Antibody Fv changes against a bacterial DUF4224 domain-containing protein

The target is a DUF4224 domain-containing protein from bacteria.

Target sequence: MTAIFELPLPSETLNPDEIVEITGAKTCDGQRSWLDTNRWKYHTNRAGRPIVGRMYARLKLAGIDASTLAPQGWTPDFSGIR

Starting Fv, numbered sequentially along each chain: VH: QVQLLESGAELARPGASVKLSCKASGYDFAYYPIQWVRQRPGQGLEWIGAIFPVFGATRYSQKFKGKATLTADTSSSTASMQLSSLASEDSAVYYCARGFTYLDYWGQGTSVTVSS VL: DIQMTQSPSSLSASLGGKVTITCKANQDIKKYLAWYQHKPGKGPRLLIYYASKLASGISSRFSGSGSGRDYSFSISNLEPEDAATYYCLQFYDAPTTFGGGTKLEIK

The predicted pose of the binder on its target:
Amino acid sequence: MTAIFELPLPSETLNPDEIVEITGAKTCDGQRSWLDTNRWKYHTNRAGRPIVGRMYARLKLAGIDASTLAPQGWTPDFSGIR
Amino acid sequence: QVQLLESGAELARPGASVKLSCKASGYDFAYYPIQWVRQRPGQGLEWIGAIFPVFGATRYSQKFKGKATLTADTSSSTASMQLSSLASEDSAVYYCARGFTYLDYWGQGTSVTVSS
Amino acid sequence: DIQMTQSPSSLSASLGGKVTITCKANQDIKKYLAWYQHKPGKGPRLLIYYASKLASGISSRFSGSGSGRDYSFSISNLEPEDAATYYCLQFYDAPTTFGGGTKLEIK
């Protein structure tokens, strides 16, 4: 079982080592390039470090499209969630 | 360092089933889906489907629905494809590869020959 | 499905020369295209991804370009080891599809 799926985990975002393991890149530029070309969603902090949600990463690795999680007739604010 | 090692050549009769395996090493198997591609003699490459190892979610090309069944075993880092109801047109080399989108590492291929 | 038209289907070239292969999609694929080298008895090898990015460990003799529907792949300073079949692959939308392939012979 990978560290991403271990519980309990204290952080709602992936730590730097987890991003290195997924992307295979040690630099922020390399990590962002991997995320972009593999069509992952992420935010960038002011230092240029990619910030990836832990729940998003779990869904992505499981092959689950987060857009299918919205129930019929529910009108949530999903503007930052994919 | 990343390696995908595929199982050996298969000989089968029409109507039979075979199960091909793809053992991954050099990375965490849960971090990448495994995709399957085939090449019939004298033909180009055809995409078959993909599997996400964590929960076994699958995607299939419409042509291969009902023909191919993809599974994965994270404890052994092995993805498998079962081909059912084999016919002569299923004779091909079958490749596994890893990737969410483009495929960066590929296995060596498994030859399947279907003969009566 | 997105259809990829790859041309030429085969070509022959001299050592030290340069060749160019093209792939045309039937819709905009926004640079989500990769190029592979395939030799008999081996698995395909990734050369170029995202239209122009060189894969790790791949010689800079290989290059790619293009956008929209039209993409090109080139090999410069041809070596005997470059004899192979080359494929483009689009990864913009499912199902993933390949070009028909280009067989390159070195004379």
């Amino acid at each position: 079982m990978t560290a991403i799926f271990e519980l309990p985990l204290p952080s709602e975002t992936l730590n730097p080592d987890e991003i290195v393991e997924i992307t295979g890149a040690k630099t922020c530029d390399g990590q962002r390039s991997w995320l972009d070309t593999n069509r992952w969603k992420y935010h960038t902090n002011r230092a240029g470090r990619p910030i990836v949600g832990r729940m998003y990463a779990r869904l992505k690795l499981a092959g689950i499209d987060a857009s299918t999680l919205a129930p019929q007739g529910w009108t949530p604010d999903f503007s930052g969630i994919r | 360092q990343v390696q995908l090692l595929e199982s050996g050549a298969e000989l089968a009769r029409p109507g039979a089933s075979v199960k091909l395996s793809c053992k991954a090493s050099g990375y965490d198997f849960a971090y990448y889906p495994i995709q399957w591609v085939r090449q019939r003699p004298g033909q180009g490459l055809e995409w078959i489907g993909a599997i996400f190892p964590v929960f076994g979610a699958t995607r299939y090309s419409q042509k291969f629905k009902g023909k191919a069944t993809l599974t994965a075993d994270t404890s052994s880092s092995t993805a498998s494809m079962q081909l059912s109801s084999l016919a002569s047109e299923d004779s091909a080399v079958y490749y596994c590869a890893r990737g969410f989108t483009y495929l960066d590492y590929w296995g060596q291929g498994t030859s399947v020959t279907v003969s009566s | 499905d997105i259809q990829m038209t790859q041309s030429p289907s085969s070509l022959s070239a001299s050592l030290g020369g340069k060749v160019t292969i093209t792939c045309k999609a039937n819709q905009d694929i926004k640079k989500y295209l990769a190029w592979y080298q395939h030799k008999p008895g081996k698995g395909p090898r990734l050369l170029i991804y995202y239209a122009s990015k060189l894969a790790s460990g791949i010689s800079s003799r290989f290059s790619g370009s293009g956008s929209g529907r039209d993409y090109s792949f080139s090999i410069s300073n041809l070596e005997p080891e470059d004899a192979a079949t080359y494929y483009c692959l689009q990864f913009y939308d499912a199902p993933t599809t390949f070009g028909g392939g280009t067989k390159l012979e070195i004379k």

All structures and binding outcomes here are a model's predictions, not measurements.

The first mutant, L:Y49E/L:K53L, is predicted to bind more weakly than the starting design, our initial reference (H: and L: mark the antibody's heavy and light chains; unprefixed residues are the target's). Framework L:Y49 and L:K53 in CDR-L2 both rest against target T37. The model cannot place the mutant reliably, so its contacts are unknown.

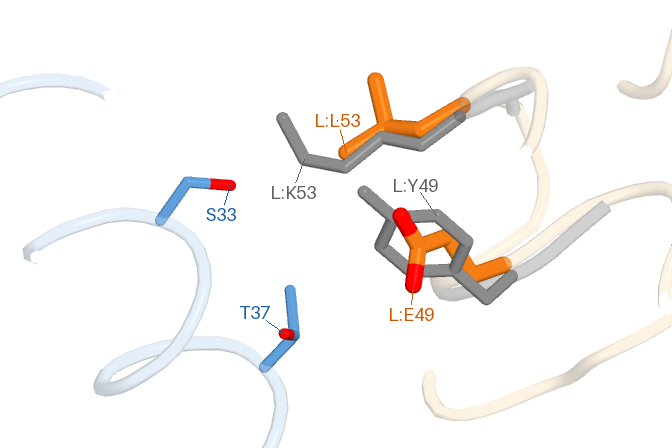
L:Y49E/L:K53L overlaid on the reference pose near S33 and T37, with old side chains gray, new ones orange and target residues blue. In every panel, a dashed line is a polar contact in that particular model; a bond that most other predictions lack is treated as absent in the text.

With H:D28Y/L:Y92F, the modelled interaction gets weaker. H:D28 in CDR-H1 only grazes T2, while L:Y92 in CDR-L3 hydrogen-bonds to R39 through its backbone, which phenylalanine could also do. That casts suspicion on the bulky tyrosine at H:28, but the mutant's pose is too uncertain to tell.

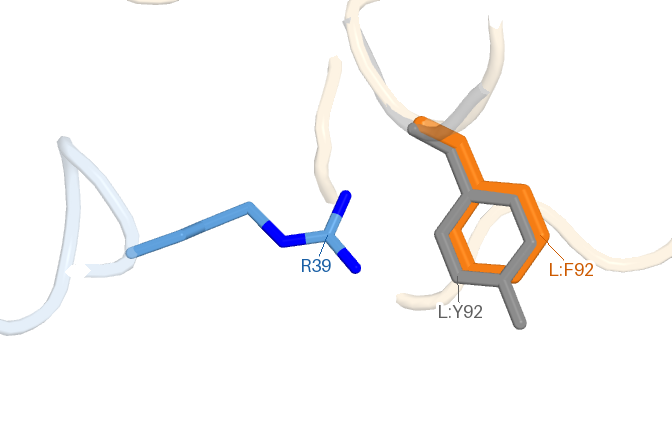
L:Y92F overlaid on the reference pose beside R39.

L:Y32V/L:Y50Q is less likely to bind, by the model. In the reference, L:Y32 in CDR-L1 lies against R39 and L:Y50 in CDR-L2 against T37. No dependable pose emerges, though losing an aromatic face beside an arginine is a plausible cost.

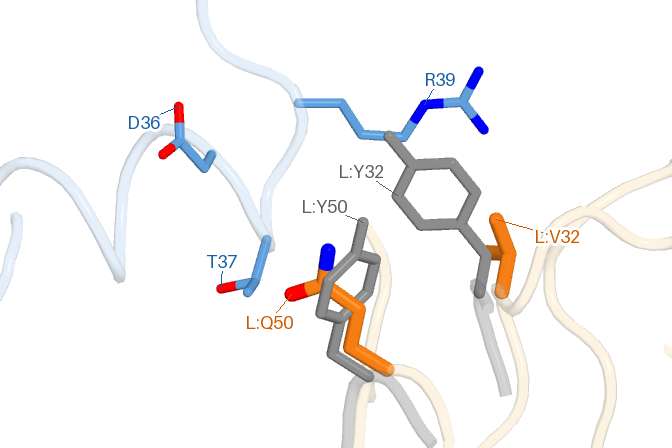
L:Y32V/L:Y50Q overlaid on the reference pose near D36, T37 and R39.

For H:Y31F/H:F52M, predicted binding is weaker. H:Y31 in CDR-H1 contacts T2, E21, I22 and L61 and hydrogen-bonds to E21; H:F52 in CDR-H2 covers A62 and G63. The changes remove a hydrogen-bond donor and a flat ring. Either could matter, and the mutant's placement is unresolved.

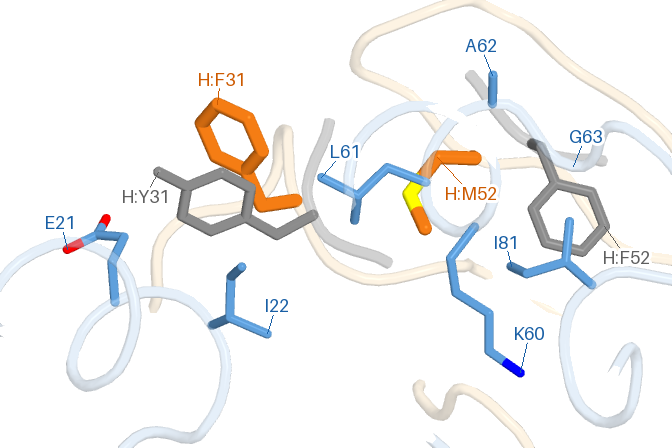
H:Y31F/H:F52M with E21, I22, L61, A62 and G63.

H:Y31N/H:Y102L is expected to be a stronger binder and becomes the reference. The asparagine only brushes E21, I22 and L61, and leucine at H:102 in CDR-H3 keeps the contact with T37 but loses the hydrogen bond. Nearby, L:K53 trades T37 for a hydrogen bond to S33, L:F91 reaches T37, L:Y50 leaves it, and H:T101 loosens against N38. H:D28 now sits close to the like-charged E21. The smaller side chains may let the interface resettle, but neither can be credited alone.

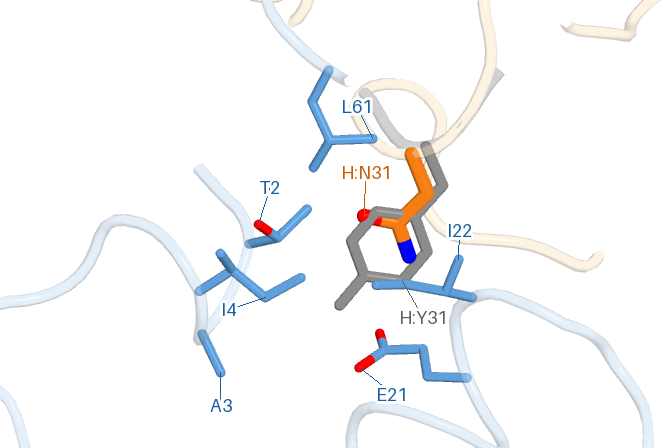
H:Y31N near E21, I22 and L61.

L:Y92F on its own leaves predicted binding about the same, and the reference stands. The backbone hydrogen bond to R39 survives, so the hydroxyl seems dispensable. This also points toward H:D28Y as the earlier liability, although the background has since changed.

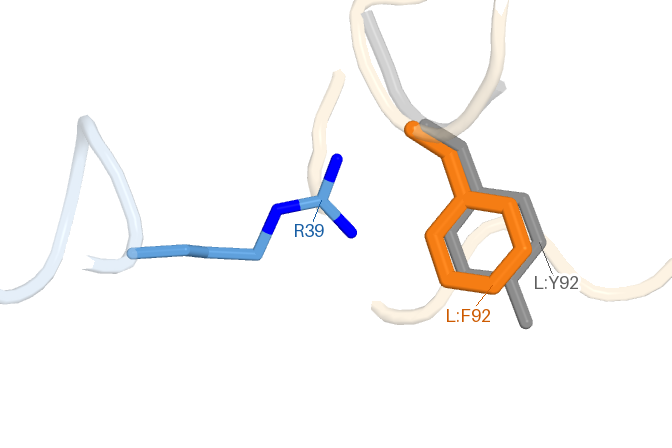
L:Y92F beside R39, with the reference binder overlaid on the new pose.

H:T101R/L:Y92K is predicted to bind far more weakly. H:T101 in CDR-H3 hydrogen-bonds to N38 and the backbone of T37, and L:Y92 to R39. The model finds no convincing arrangement for the mutant. Two new positive charges near R39 may well be repelled.

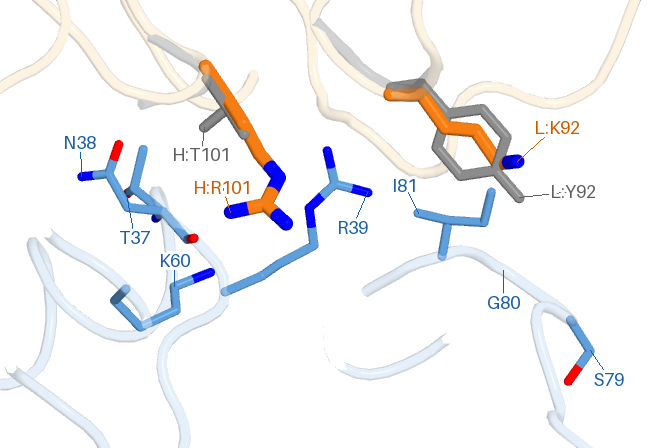
H:T101R/L:Y92K overlaid on the reference pose near T37, N38 and R39.

With H:D28N/H:F100H, the modelled interaction gets stronger, and both changes are carried forward. Asparagine at H:28 removes the negative charge beside E21 and instead touches and hydrogen-bonds to that glutamate. Histidine at H:100 in CDR-H3 keeps the phenylalanine's contacts with W34, N38 and W40 but gives up L61, while H:N31 settles against I22. Relief of charge repulsion is an attractive explanation, though the two changes are not tested apart.

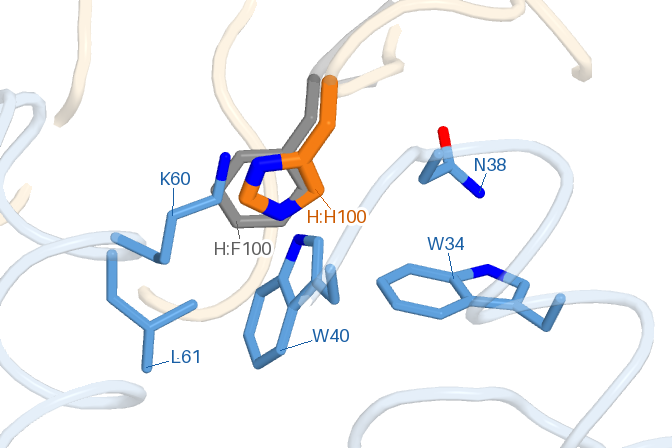
H:F100H among W34, N38, W40 and L61.

L:Y32S/L:Y49R is much less likely to bind, by the model. The changes remove the ring lying against R39 and a tyrosine that now touches T37 and hydrogen-bonds to S33. The resulting pose is unreliable, but lost aromatic surface is a likely factor.

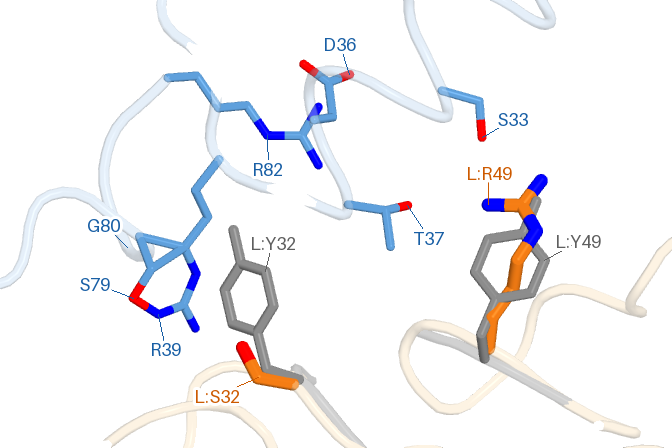
L:Y32S/L:Y49R overlaid on the reference pose near S33, T37 and R39.

Predicted binding is far weaker for H:Y32R/H:F52S. H:Y32 in CDR-H1 sits against W34 and hydrogen-bonds to it and to the backbone of I22, a geometry that a flexible, charged arginine would struggle to copy. Serine, meanwhile, offers little to cover A62 and G63. With no settled pose, the cost cannot be divided between them.

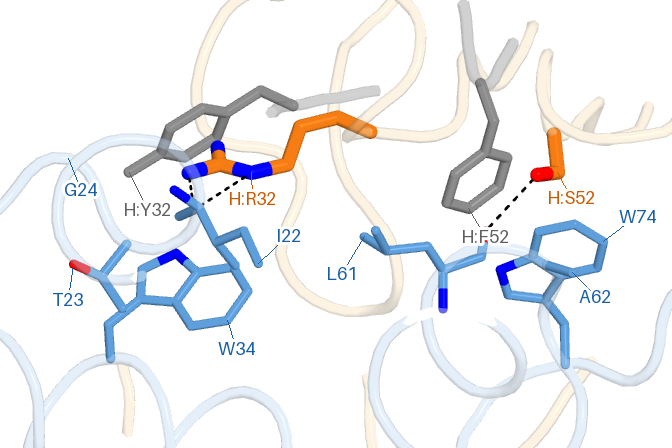
H:Y32R/H:F52S near I22, W34, L61 and A62.

H:F52G/L:Y50F is expected to be a much weaker binder. Glycine strips away the side chain covering A62 and G63, whereas L:Y50 has no persistent target contact to lose. The mutant cannot be placed with confidence, but I suspect the loss of H:F52.

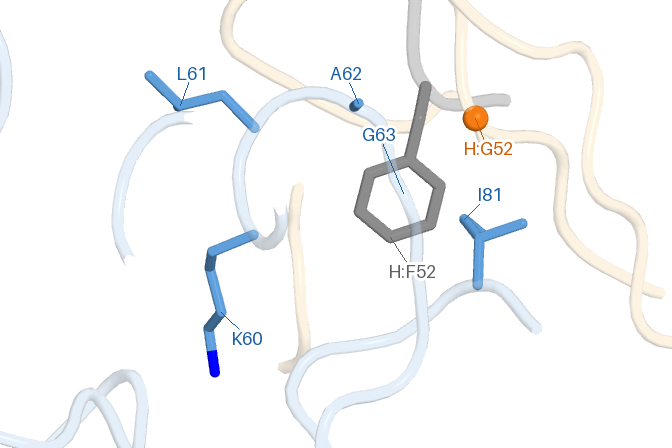
H:F52G near L61, A62 and G63.

H:F55M/L:Y49F is predicted to bind more tightly and becomes the reference. In CDR-H2, H:F55 touches I4, F5 and A62, and the methionine keeps only A62. Phenylalanine at L:49 stays against T37 but loses the hydrogen bond to S33. These losses do not explain the gain; the pose also shifts, so the benefit may lie in the overall fit.

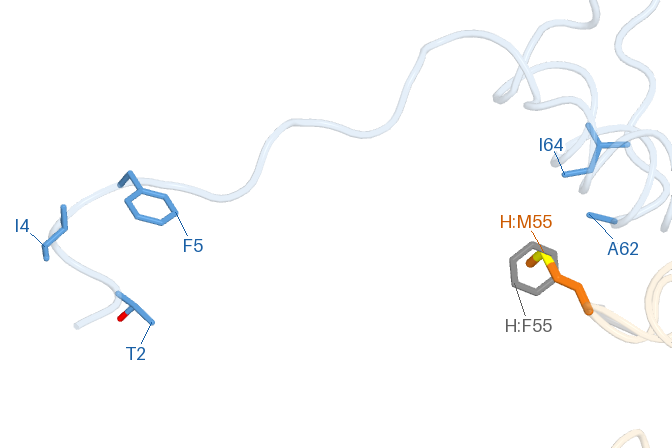
H:F55M near I4, F5 and A62.

With L:Y32Q/L:Y92G, the modelled interaction gets much weaker. Both tyrosines meet R39. Glutamine removes the ring at L:32, and glycine may loosen the backbone that makes the hydrogen bond at L:92. These remain inferences, since the model does not settle on a pose.

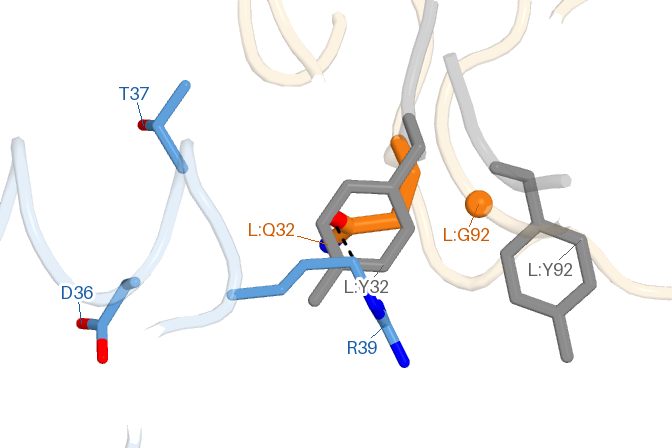
L:Y32Q/L:Y92G near D36, T37 and R39.

L:Y50R is more likely to bind, by the model, and is kept. The tyrosine only skims T37, whereas the arginine lies properly against it, probably because its long, flexible side chain can follow the surface. Target D36 is nearby, but no salt bridge is seen.

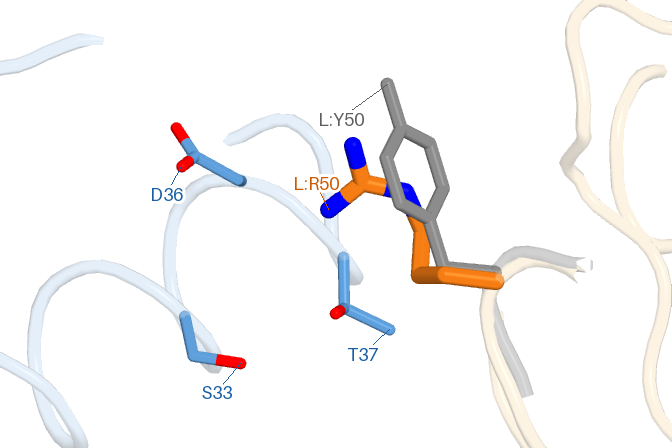
L:Y50R near S33, D36 and T37.

For H:T101L, predicted binding is stronger, making this the reference. Leucine gives up the threonine's hydrogen bonds to the T37 backbone and, through its hydroxyl, to N38. It keeps its own backbone bond to N38 and lies against both N38 and R39. Elsewhere, H:N31 gains a hydrogen bond to E21. Nonpolar coverage of this edge appears to be worth more than the hydroxyl.

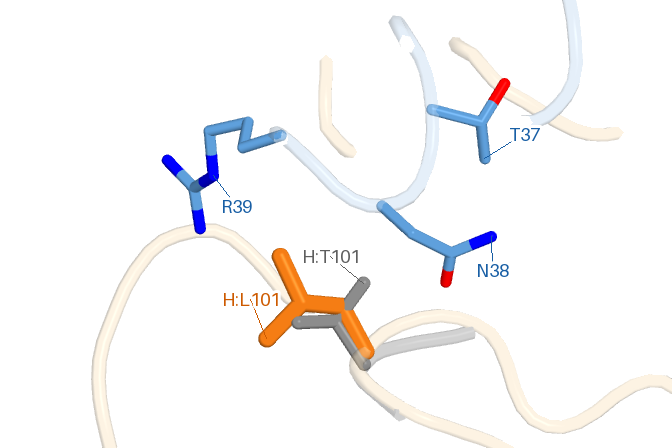
H:T101L beside T37, N38 and R39.

H:L101I is expected to be a weaker binder, so leucine stays. Isoleucine makes the same contacts with N38 and R39, but the H:N31 bond to E21 disappears. The local contacts do not explain the difference. Branching at the beta carbon, which threonine shares, may subtly alter how the loop sits.

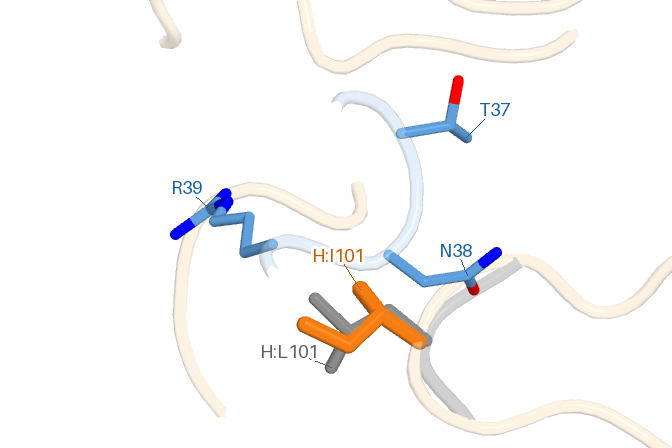
H:L101I beside T37, N38 and R39.

With H:N28R, the modelled interaction is essentially unchanged, and asparagine is retained. Arginine keeps the contact with E21 and adds a salt bridge, but H:N31 loses its hydrogen bond to the same glutamate. One interaction may simply replace the other.

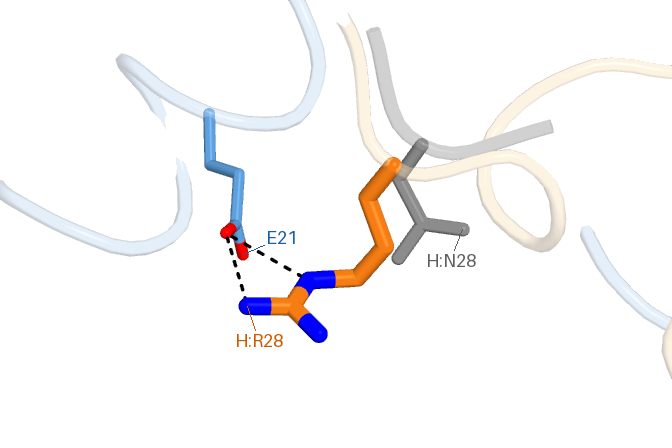
H:N28R beside E21.

The best design is therefore the H:T101L mutant, which carries H:D28N/H:Y31N/H:F55M/H:F100H/H:T101L/H:Y102L/L:Y49F/L:Y50R. It is predicted to bind far more tightly than the starting Fv, and the model is confident of its interface.

Final design: VH: QVQLLESGAELARPGASVKLSCKASGYNFANYPIQWVRQRPGQGLEWIGAIFPVMGATRYSQKFKGKATLTADTSSSTASMQLSSLASEDSAVYYCARGHLLLDYWGQGTSVTVSS VL: DIQMTQSPSSLSASLGGKVTITCKANQDIKKYLAWYQHKPGKGPRLLIFRASKLASGISSRFSGSGSGRDYSFSISNLEPEDAATYYCLQFYDAPTTFGGGTKLEIK

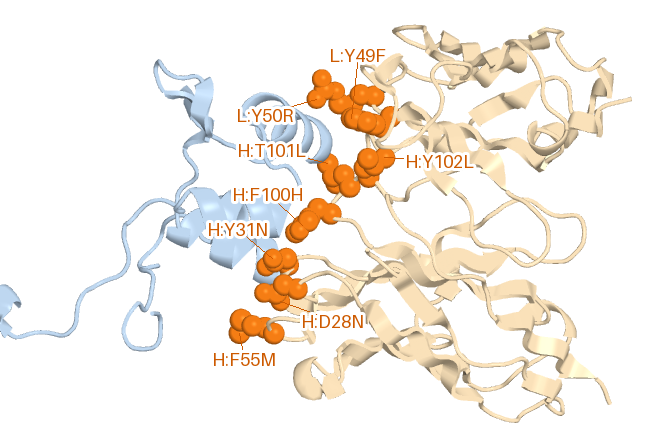
The final complex, with the target pale blue, the binder pale orange and side chains that differ from the start as orange spheres.

Around the target's helix end and loop at T37, N38 and R39, the predictions favor close side-chain coverage supported by backbone hydrogen bonds from H:L101, H:L102, L:F91 and L:Y92. Leucine suits H:101 better than threonine or isoleucine, arginine suits L:50, and either tyrosine or phenylalanine serves at L:92. Histidine at H:100 fits against W34, N38 and W40.

The predictions also favor keeping the rings of H:Y32 at I22 and W34, L:Y32 at R39, and H:F52 at A62 and G63, with a ring at L:49 too. Every mutant lacking one of these fares worse, although each carries a second change. H:V54 and H:M55 add nonpolar contact around L61 and A62, and H:R59 hydrogen-bonds to the G63 backbone. Beside E21, neutral asparagines at H:28 and H:31 do well, and arginine at H:28 brings no further gain. The things to avoid appear to be an acid next to E21, added positive charge around R39, and small or polar replacements for the aromatic anchors.